Student: What surface does this minibinder cover on its target, an HMA domain-containing protein from Bacteroidota?

Target: MQTKQFQFKTNLNCGNCVSKVQNELDNAPNIQEWSVDTDNPEKILTVTADENAQETIETIVKSKGFLIEII

Starting binder: SYRAFLREADRILEEGRREAIRVDPEEEDLIRLVFPTGRDILLDMAGPDASPAEMRRALRDLREYVREAIRILRGEAARRRARAALQ

Co-folded model of the target and the binder:
Amino acid sequence: MQTKQFQFKTNLNCGNCVSKVQNELDNAPNIQEWSVDTDNPEKILTVTADENAQETIETIVKSKGFLIEII
Amino acid sequence: SYRAFLREADRILEEGRREAIRVDPEEEDLIRLVFPTGRDILLDMAGPDASPAEMRRALRDLREYVREAIRILRGEAARRRARAALQ
Repeated sequence: MQTKQFQFKTNLNCGNCVSKVQNELDNAPNIQEWSVDTDNPEKILTVTADENAQETIETIVKSKGFLIEII
Repeated sequence: SYRAFLREADRILEEGRREAIRVDPEEEDLIRLVFPTGRDILLDMAGPDASPAEMRRALRDLREYVREAIRILRGEAARRRARAALQ
């Protein structure tokens, strides 16, 4: 179970946006940590998770109505 | 006024949705989820009791939300087209 740091461009541009994904990201068993850089215009989501978690992260974010693209 | 704020918010979202579909029509189902989500976020930021400053801030954030969404869709559509052209 190797972990990796992922970075994504998103449109999570505010605290209310982040709160809508928070429970699903917090409850995902293969995600260790996550944060959103609200100071960056591209709203980078940084996730430490299992090395195979990319699709899980993208599915969670899209299911809550946001866009996401791996960097 | 709050009514004018809501009309402007709806205008921003409608124009953004149309542009998003034009940029990446293959993602129409996802686009139809993203823009109602933006409206919900706007209403959480500025309810009926919002000050004019709060309403202006909410509209600024909504414009950014829409702009970033379209930028992501445009990049994805461009990458998809480039891969198809290399086949």

Tutor: It covers a patch of loops and the neighboring strands and helices. Binder helix 2 lies over target Gly65, Phe66 and Leu67, while helix 3 shares that loop and reaches target Thr10, Asn11, Asn13 and Glu69. All structures and outcomes here are computed predictions, not assay measurements.

Student: What does the first round, I72F in helix 3, do?

Tutor: It scores below the starting design, which remains the reference, meaning the best design so far. Binder Ile72 touches target Thr10 and Leu67. The larger ring trades Thr10 for Ile68 and Glu69, and binder Asp61 loses its backbone hydrogen bond with target Asn13.

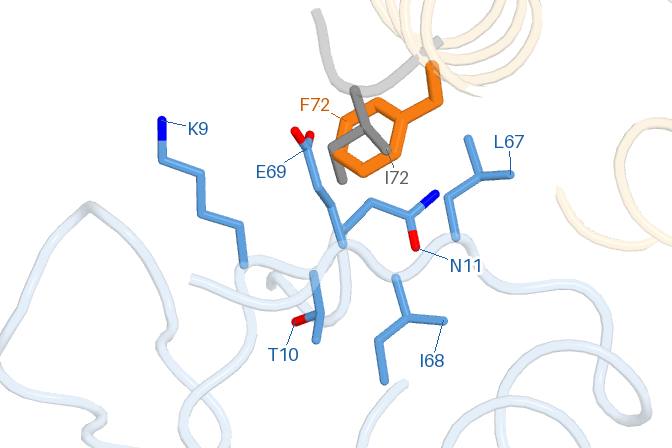
I72F is shown near target Thr10, Leu67 and Ile68, with the old side chain gray, the new one orange and target residues blue. In every panel, a dashed line is a polar contact in that particular model; the text goes by what most predictions agree on, which may be fewer bonds.

Student: And L30R, in helix 2?

Tutor: Predicted binding is reduced. Binder Leu30 rests against target Lys62 and Leu67. Arginine keeps the Leu67 contact but brings a positive charge near Lys62, probably causing repulsion.

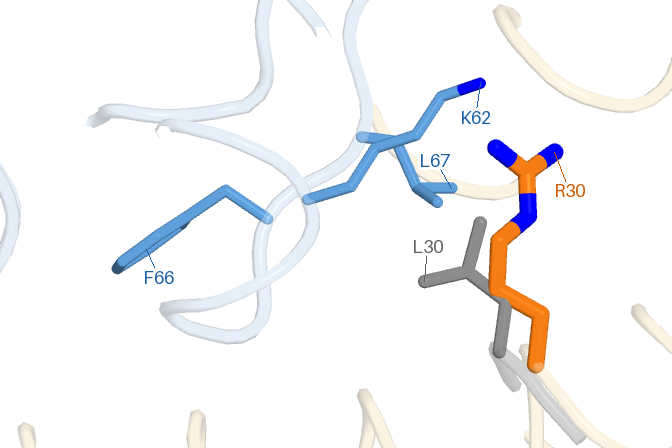
L30R is shown with target Lys62, Phe66 and Leu67.

Student: What about E64D, in helix 3?

Tutor: It comes out ahead in the prediction and becomes the reference. Glutamate grazes target Asn13, Pro41 and Lys43, and the shorter aspartate grazes only Asn13, so the contacts don't explain the gain.

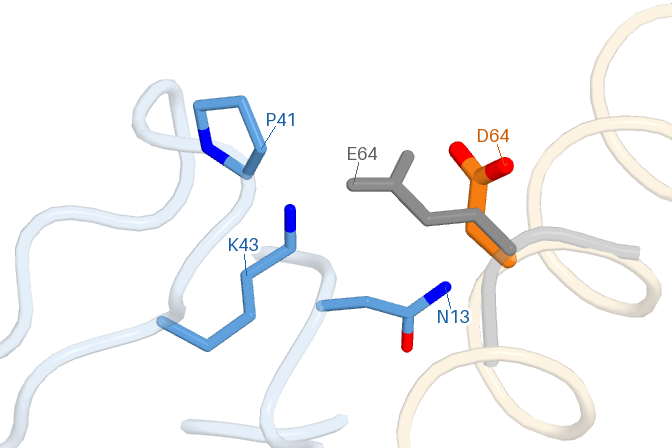
E64D is shown with target Asn13, Pro41 and Lys43.

Student: How does A69Q fare on the same helix?

Tutor: It scores far below the reference. Binder Ala69 sits against target Leu67, and the variant has no reliably modelled placement. Glutamine may simply not fit.

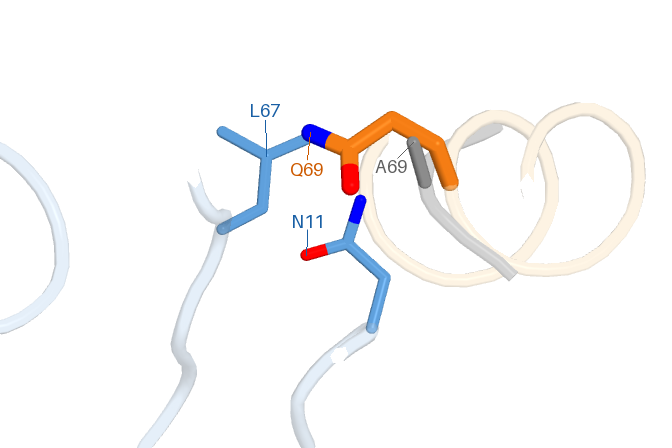
A69Q is laid onto the earlier pose beside target Asn11 and Leu67.

Student: What happens with I72V?

Tutor: It is predicted to be about neutral, so isoleucine stays. Valine keeps target Thr10 and exchanges Leu67 for Lys9 and Ile68, suggesting that a smaller branched side chain is tolerated.

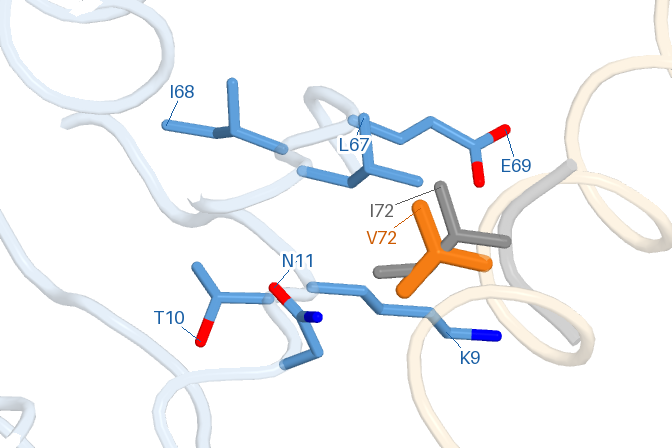
I72V appears with target Lys9, Thr10, Leu67 and Ile68.

Student: And L30Q?

Tutor: Predicted binding is improved, and the substitution is kept. Like leucine, glutamine lies against target Lys62, but its amide also hydrogen-bonds to the backbone of Lys62 and Phe66, which plausibly outweighs losing Leu67. Binder Asp64 also gains a hydrogen bond to target Asn13.

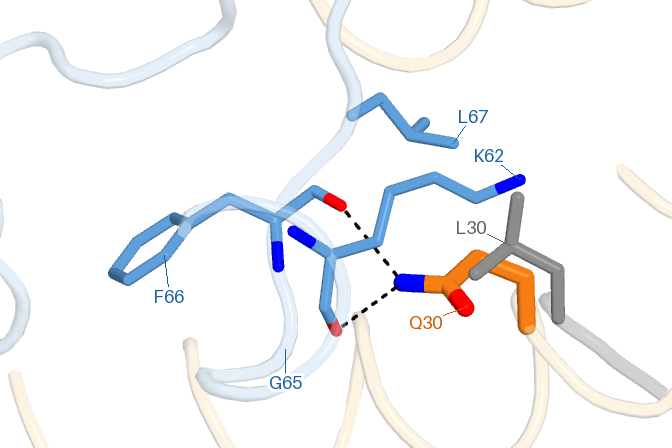
L30Q appears with target Lys62, Phe66 and Leu67.

Student: What does E76A do, farther along helix 3?

Tutor: Predicted binding is essentially unchanged, and glutamate stays. It only brushes target Ile68 and Glu69, and alanine still brushes Glu69, so there seems little to lose.

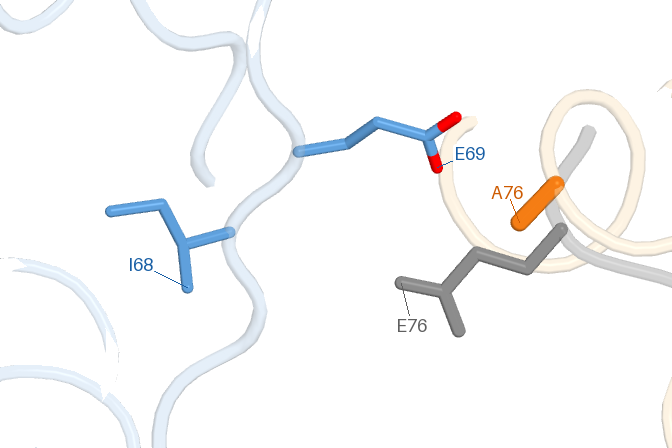
E76A is drawn beside target Ile68 and Glu69.

Student: How about Q30I+D64T?

Tutor: The pair is computed to be strongly unfavorable. Isoleucine touches target Lys62 and Leu67 but cannot make glutamine's hydrogen bonds. Threonine loses aspartate's hydrogen bond to target Asn13 and salt bridge with Lys43. Either substitution could be responsible.

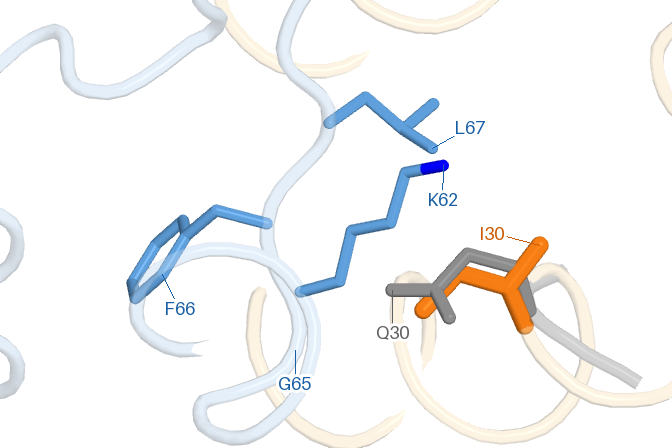
Q30I is drawn beside target Lys62, Phe66 and Leu67.

Student: What comes of I72M?

Tutor: It comes out behind in the prediction. The longer methionine adds target Asn11 and Ile68 to isoleucine's contacts, but binder Asp61 and Asp64 lose their hydrogen bonds with target Asn13. Extra local packing may unsettle the fit elsewhere.

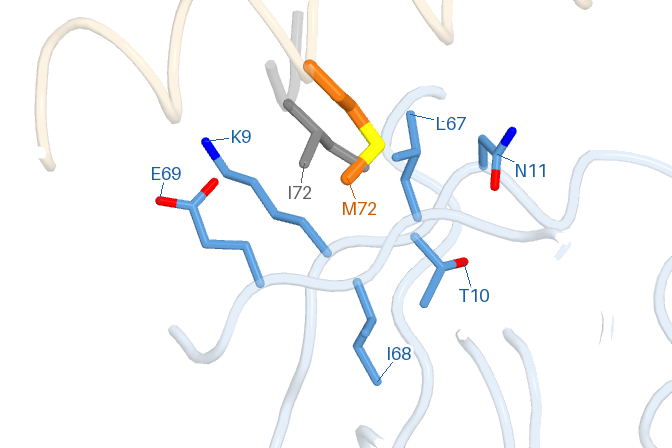
I72M is shown among target Lys9, Thr10, Asn11, Leu67 and Ile68.

Student: And D44Y+M45Q, in helix 2?

Tutor: This round scores far below the reference. Both original residues skim target Asn16, and the aspartate also skims Lys20. The variant cannot be placed with confidence, and those faint contacts don't say why.

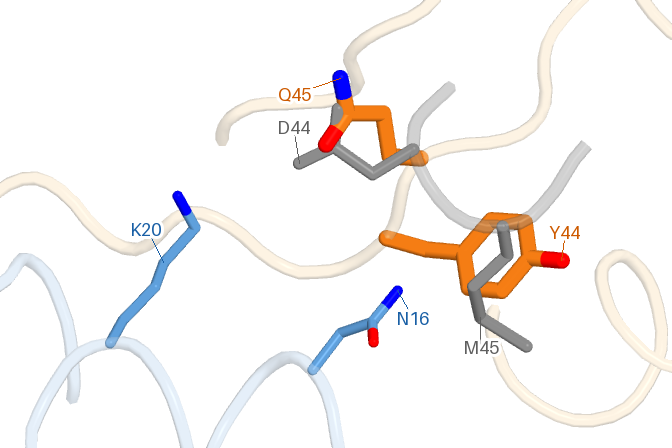
D44Y+M45Q is laid onto the earlier pose near target Asn16 and Lys20.

Student: What about E68S+E76Y?

Tutor: Predicted binding is greatly improved, giving a new reference. Serine keeps glutamate's contact with target Asn11 but gives up Lys43. Binder Tyr76 turns a marginal position into one that lies along target Leu67, Ile68 and Glu69 and hydrogen-bonds to the Ile68 backbone. Binder Arg71 also gains a hydrogen bond to the backbone of target Pro41. The tyrosine looks useful, but neither substitution is tested alone.

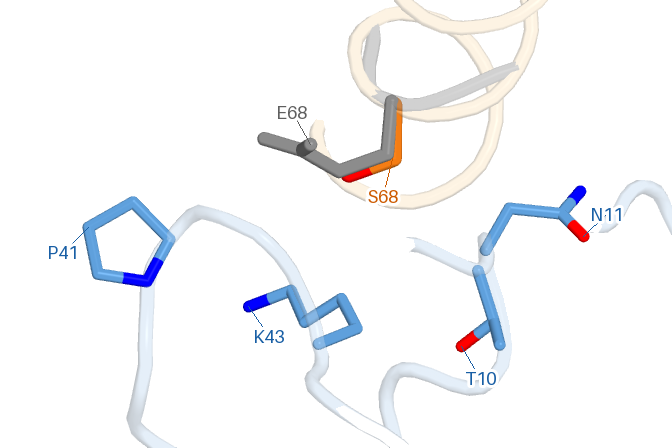
E68S is shown with target Asn11, Pro41 and Lys43.

Student: How does Q30F do?

Tutor: It is predicted to be strongly deleterious. The ring still meets target Lys62 and Leu67, but the hydrogen bonds to the Lys62 and Phe66 backbone vanish. Packing apparently cannot replace them.

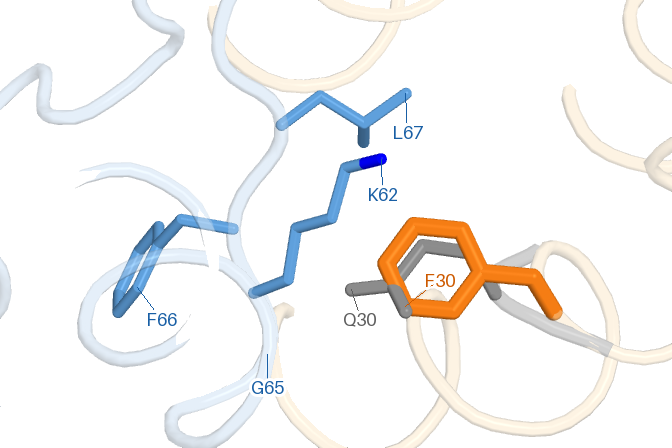
Q30F appears beside target Lys62, Phe66 and Leu67.

Student: And Y65E, in helix 3?

Tutor: It falls far behind in the prediction. Binder Tyr65 spans target Asn11, Asn13, Cys17 and Phe66, whereas glutamate reaches only Asn13. A charged side chain probably covers this partly nonpolar patch less well than a broad ring.

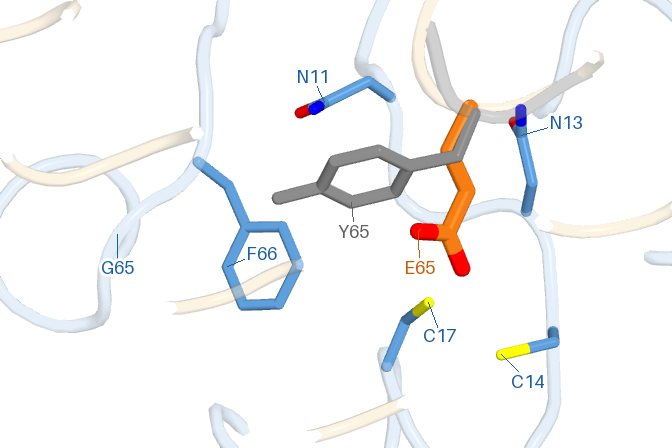
Y65E appears among target Asn11, Asn13, Cys17 and Phe66.

Student: What does D44H do?

Tutor: It scores about level with the reference and is not kept. Either side chain hardly reaches target Asn16. Binder Asp40 gains a salt bridge with target Lys20, without evident benefit.

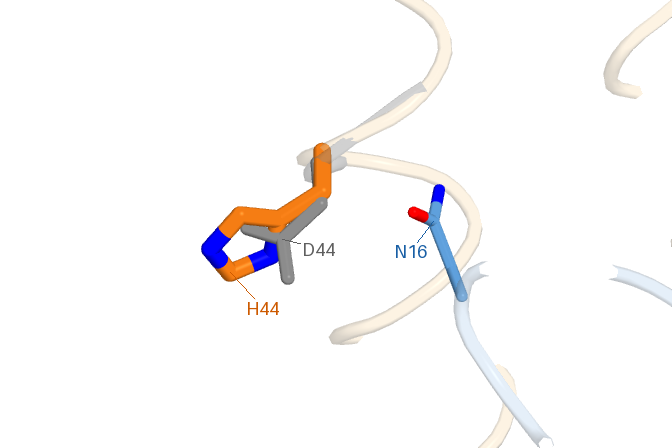
D44H is drawn next to target Asn16.

Student: What about S68L?

Tutor: Predicted binding is sharply reduced. Serine sits against target Asn11, while leucine leaves the binder without a dependable pose. Since the earlier glutamate fits here, branching or lost polarity seems a likelier cause than length.

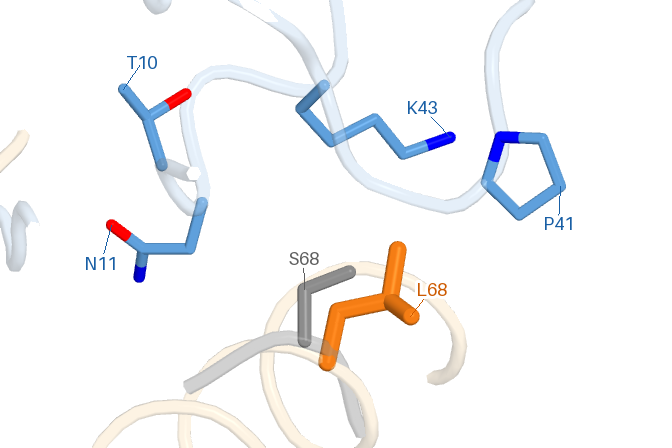
S68L is laid onto the earlier pose near target Asn11, Pro41 and Lys43.

Student: And I41Y+D64E?

Tutor: Together they score far below the reference. In helix 2, binder Ile41 contacts target Cys17, Lys20 and Phe66, whereas tyrosine meets Cys14, Asn16 and Cys17. Binder Glu64 keeps the salt bridge with target Lys43 but loses the hydrogen bond to Asn13. This round cannot separate the two effects.

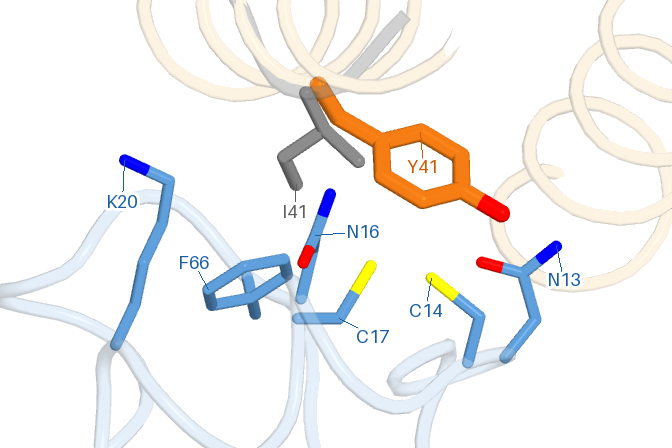
I41Y is shown with target Cys14, Asn16, Cys17, Lys20 and Phe66.

Student: How does I72F fare on the current reference?

Tutor: It is computed to be strongly unfavorable. The ring gains target Ile68 and Glu69 and drops Asn11, while binder Gln30 loses its hydrogen bonds to target Lys62 and Phe66. Bulk on one helix seems to disturb the other's hold.

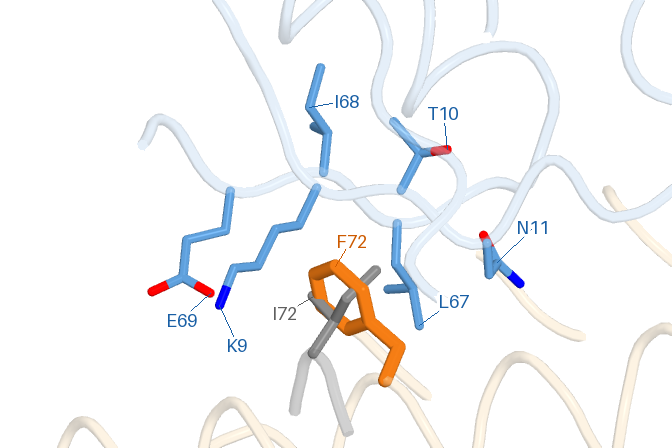
I72F is drawn among target Asn11, Leu67, Ile68 and Glu69.

Student: What about T37I, in helix 2?

Tutor: It scores below the reference. Threonine lies against target Gly65 and Phe66. Isoleucine keeps only Phe66, which binder Val34 no longer touches. The larger side chain may sit less closely against this loop.

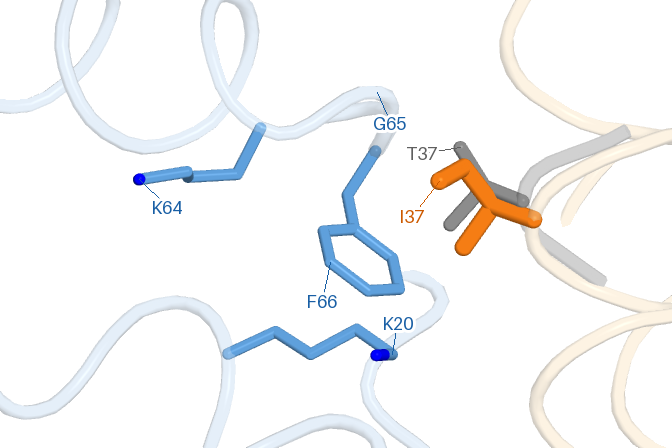
T37I appears with target Gly65 and Phe66.

Student: Which design is best overall?

Tutor: The one carrying L30Q+E64D+E68S+E76Y, which scores far above the start and has a confidently predicted interface.

Final binder: SYRAFLREADRILEEGRREAIRVDPEEEDQIRLVFPTGRDILLDMAGPDASPAEMRRALRDLRDYVRSAIRILRGYAARRRARAALQ

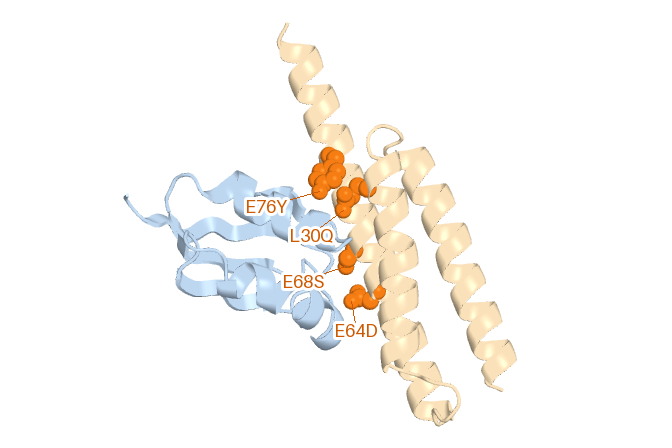
The final complex shows the target in pale blue and the binder in pale orange, with side chains that differ from the start as orange spheres.

Student: So what does this target want from a binder?

Tutor: The predictions favor close packing over target Gly65, Phe66 and Leu67, supported by hydrogen bonds to the target's backbone. On binder helix 2, that means an amide at Gln30, a small side chain at Thr37, and the nonpolar contacts of Val34 and Ile41.

On binder helix 3, they favor the short acid Asp64 near target Asn13 and Lys43, an aromatic ring at binder position 65, a small alanine at 69, and compact, branched isoleucine or valine at 72. The binder's small, polar Ser68 and aromatic Tyr76 are favored as a pair.

They disfavor arginine or a purely nonpolar side chain at binder position 30, isoleucine at 37, glutamate at 65, leucine at 68, glutamine at 69, and phenylalanine or methionine at 72. Even the rim needs care: D44H is predicted to be neutral, but D44Y+M45Q strongly deleterious.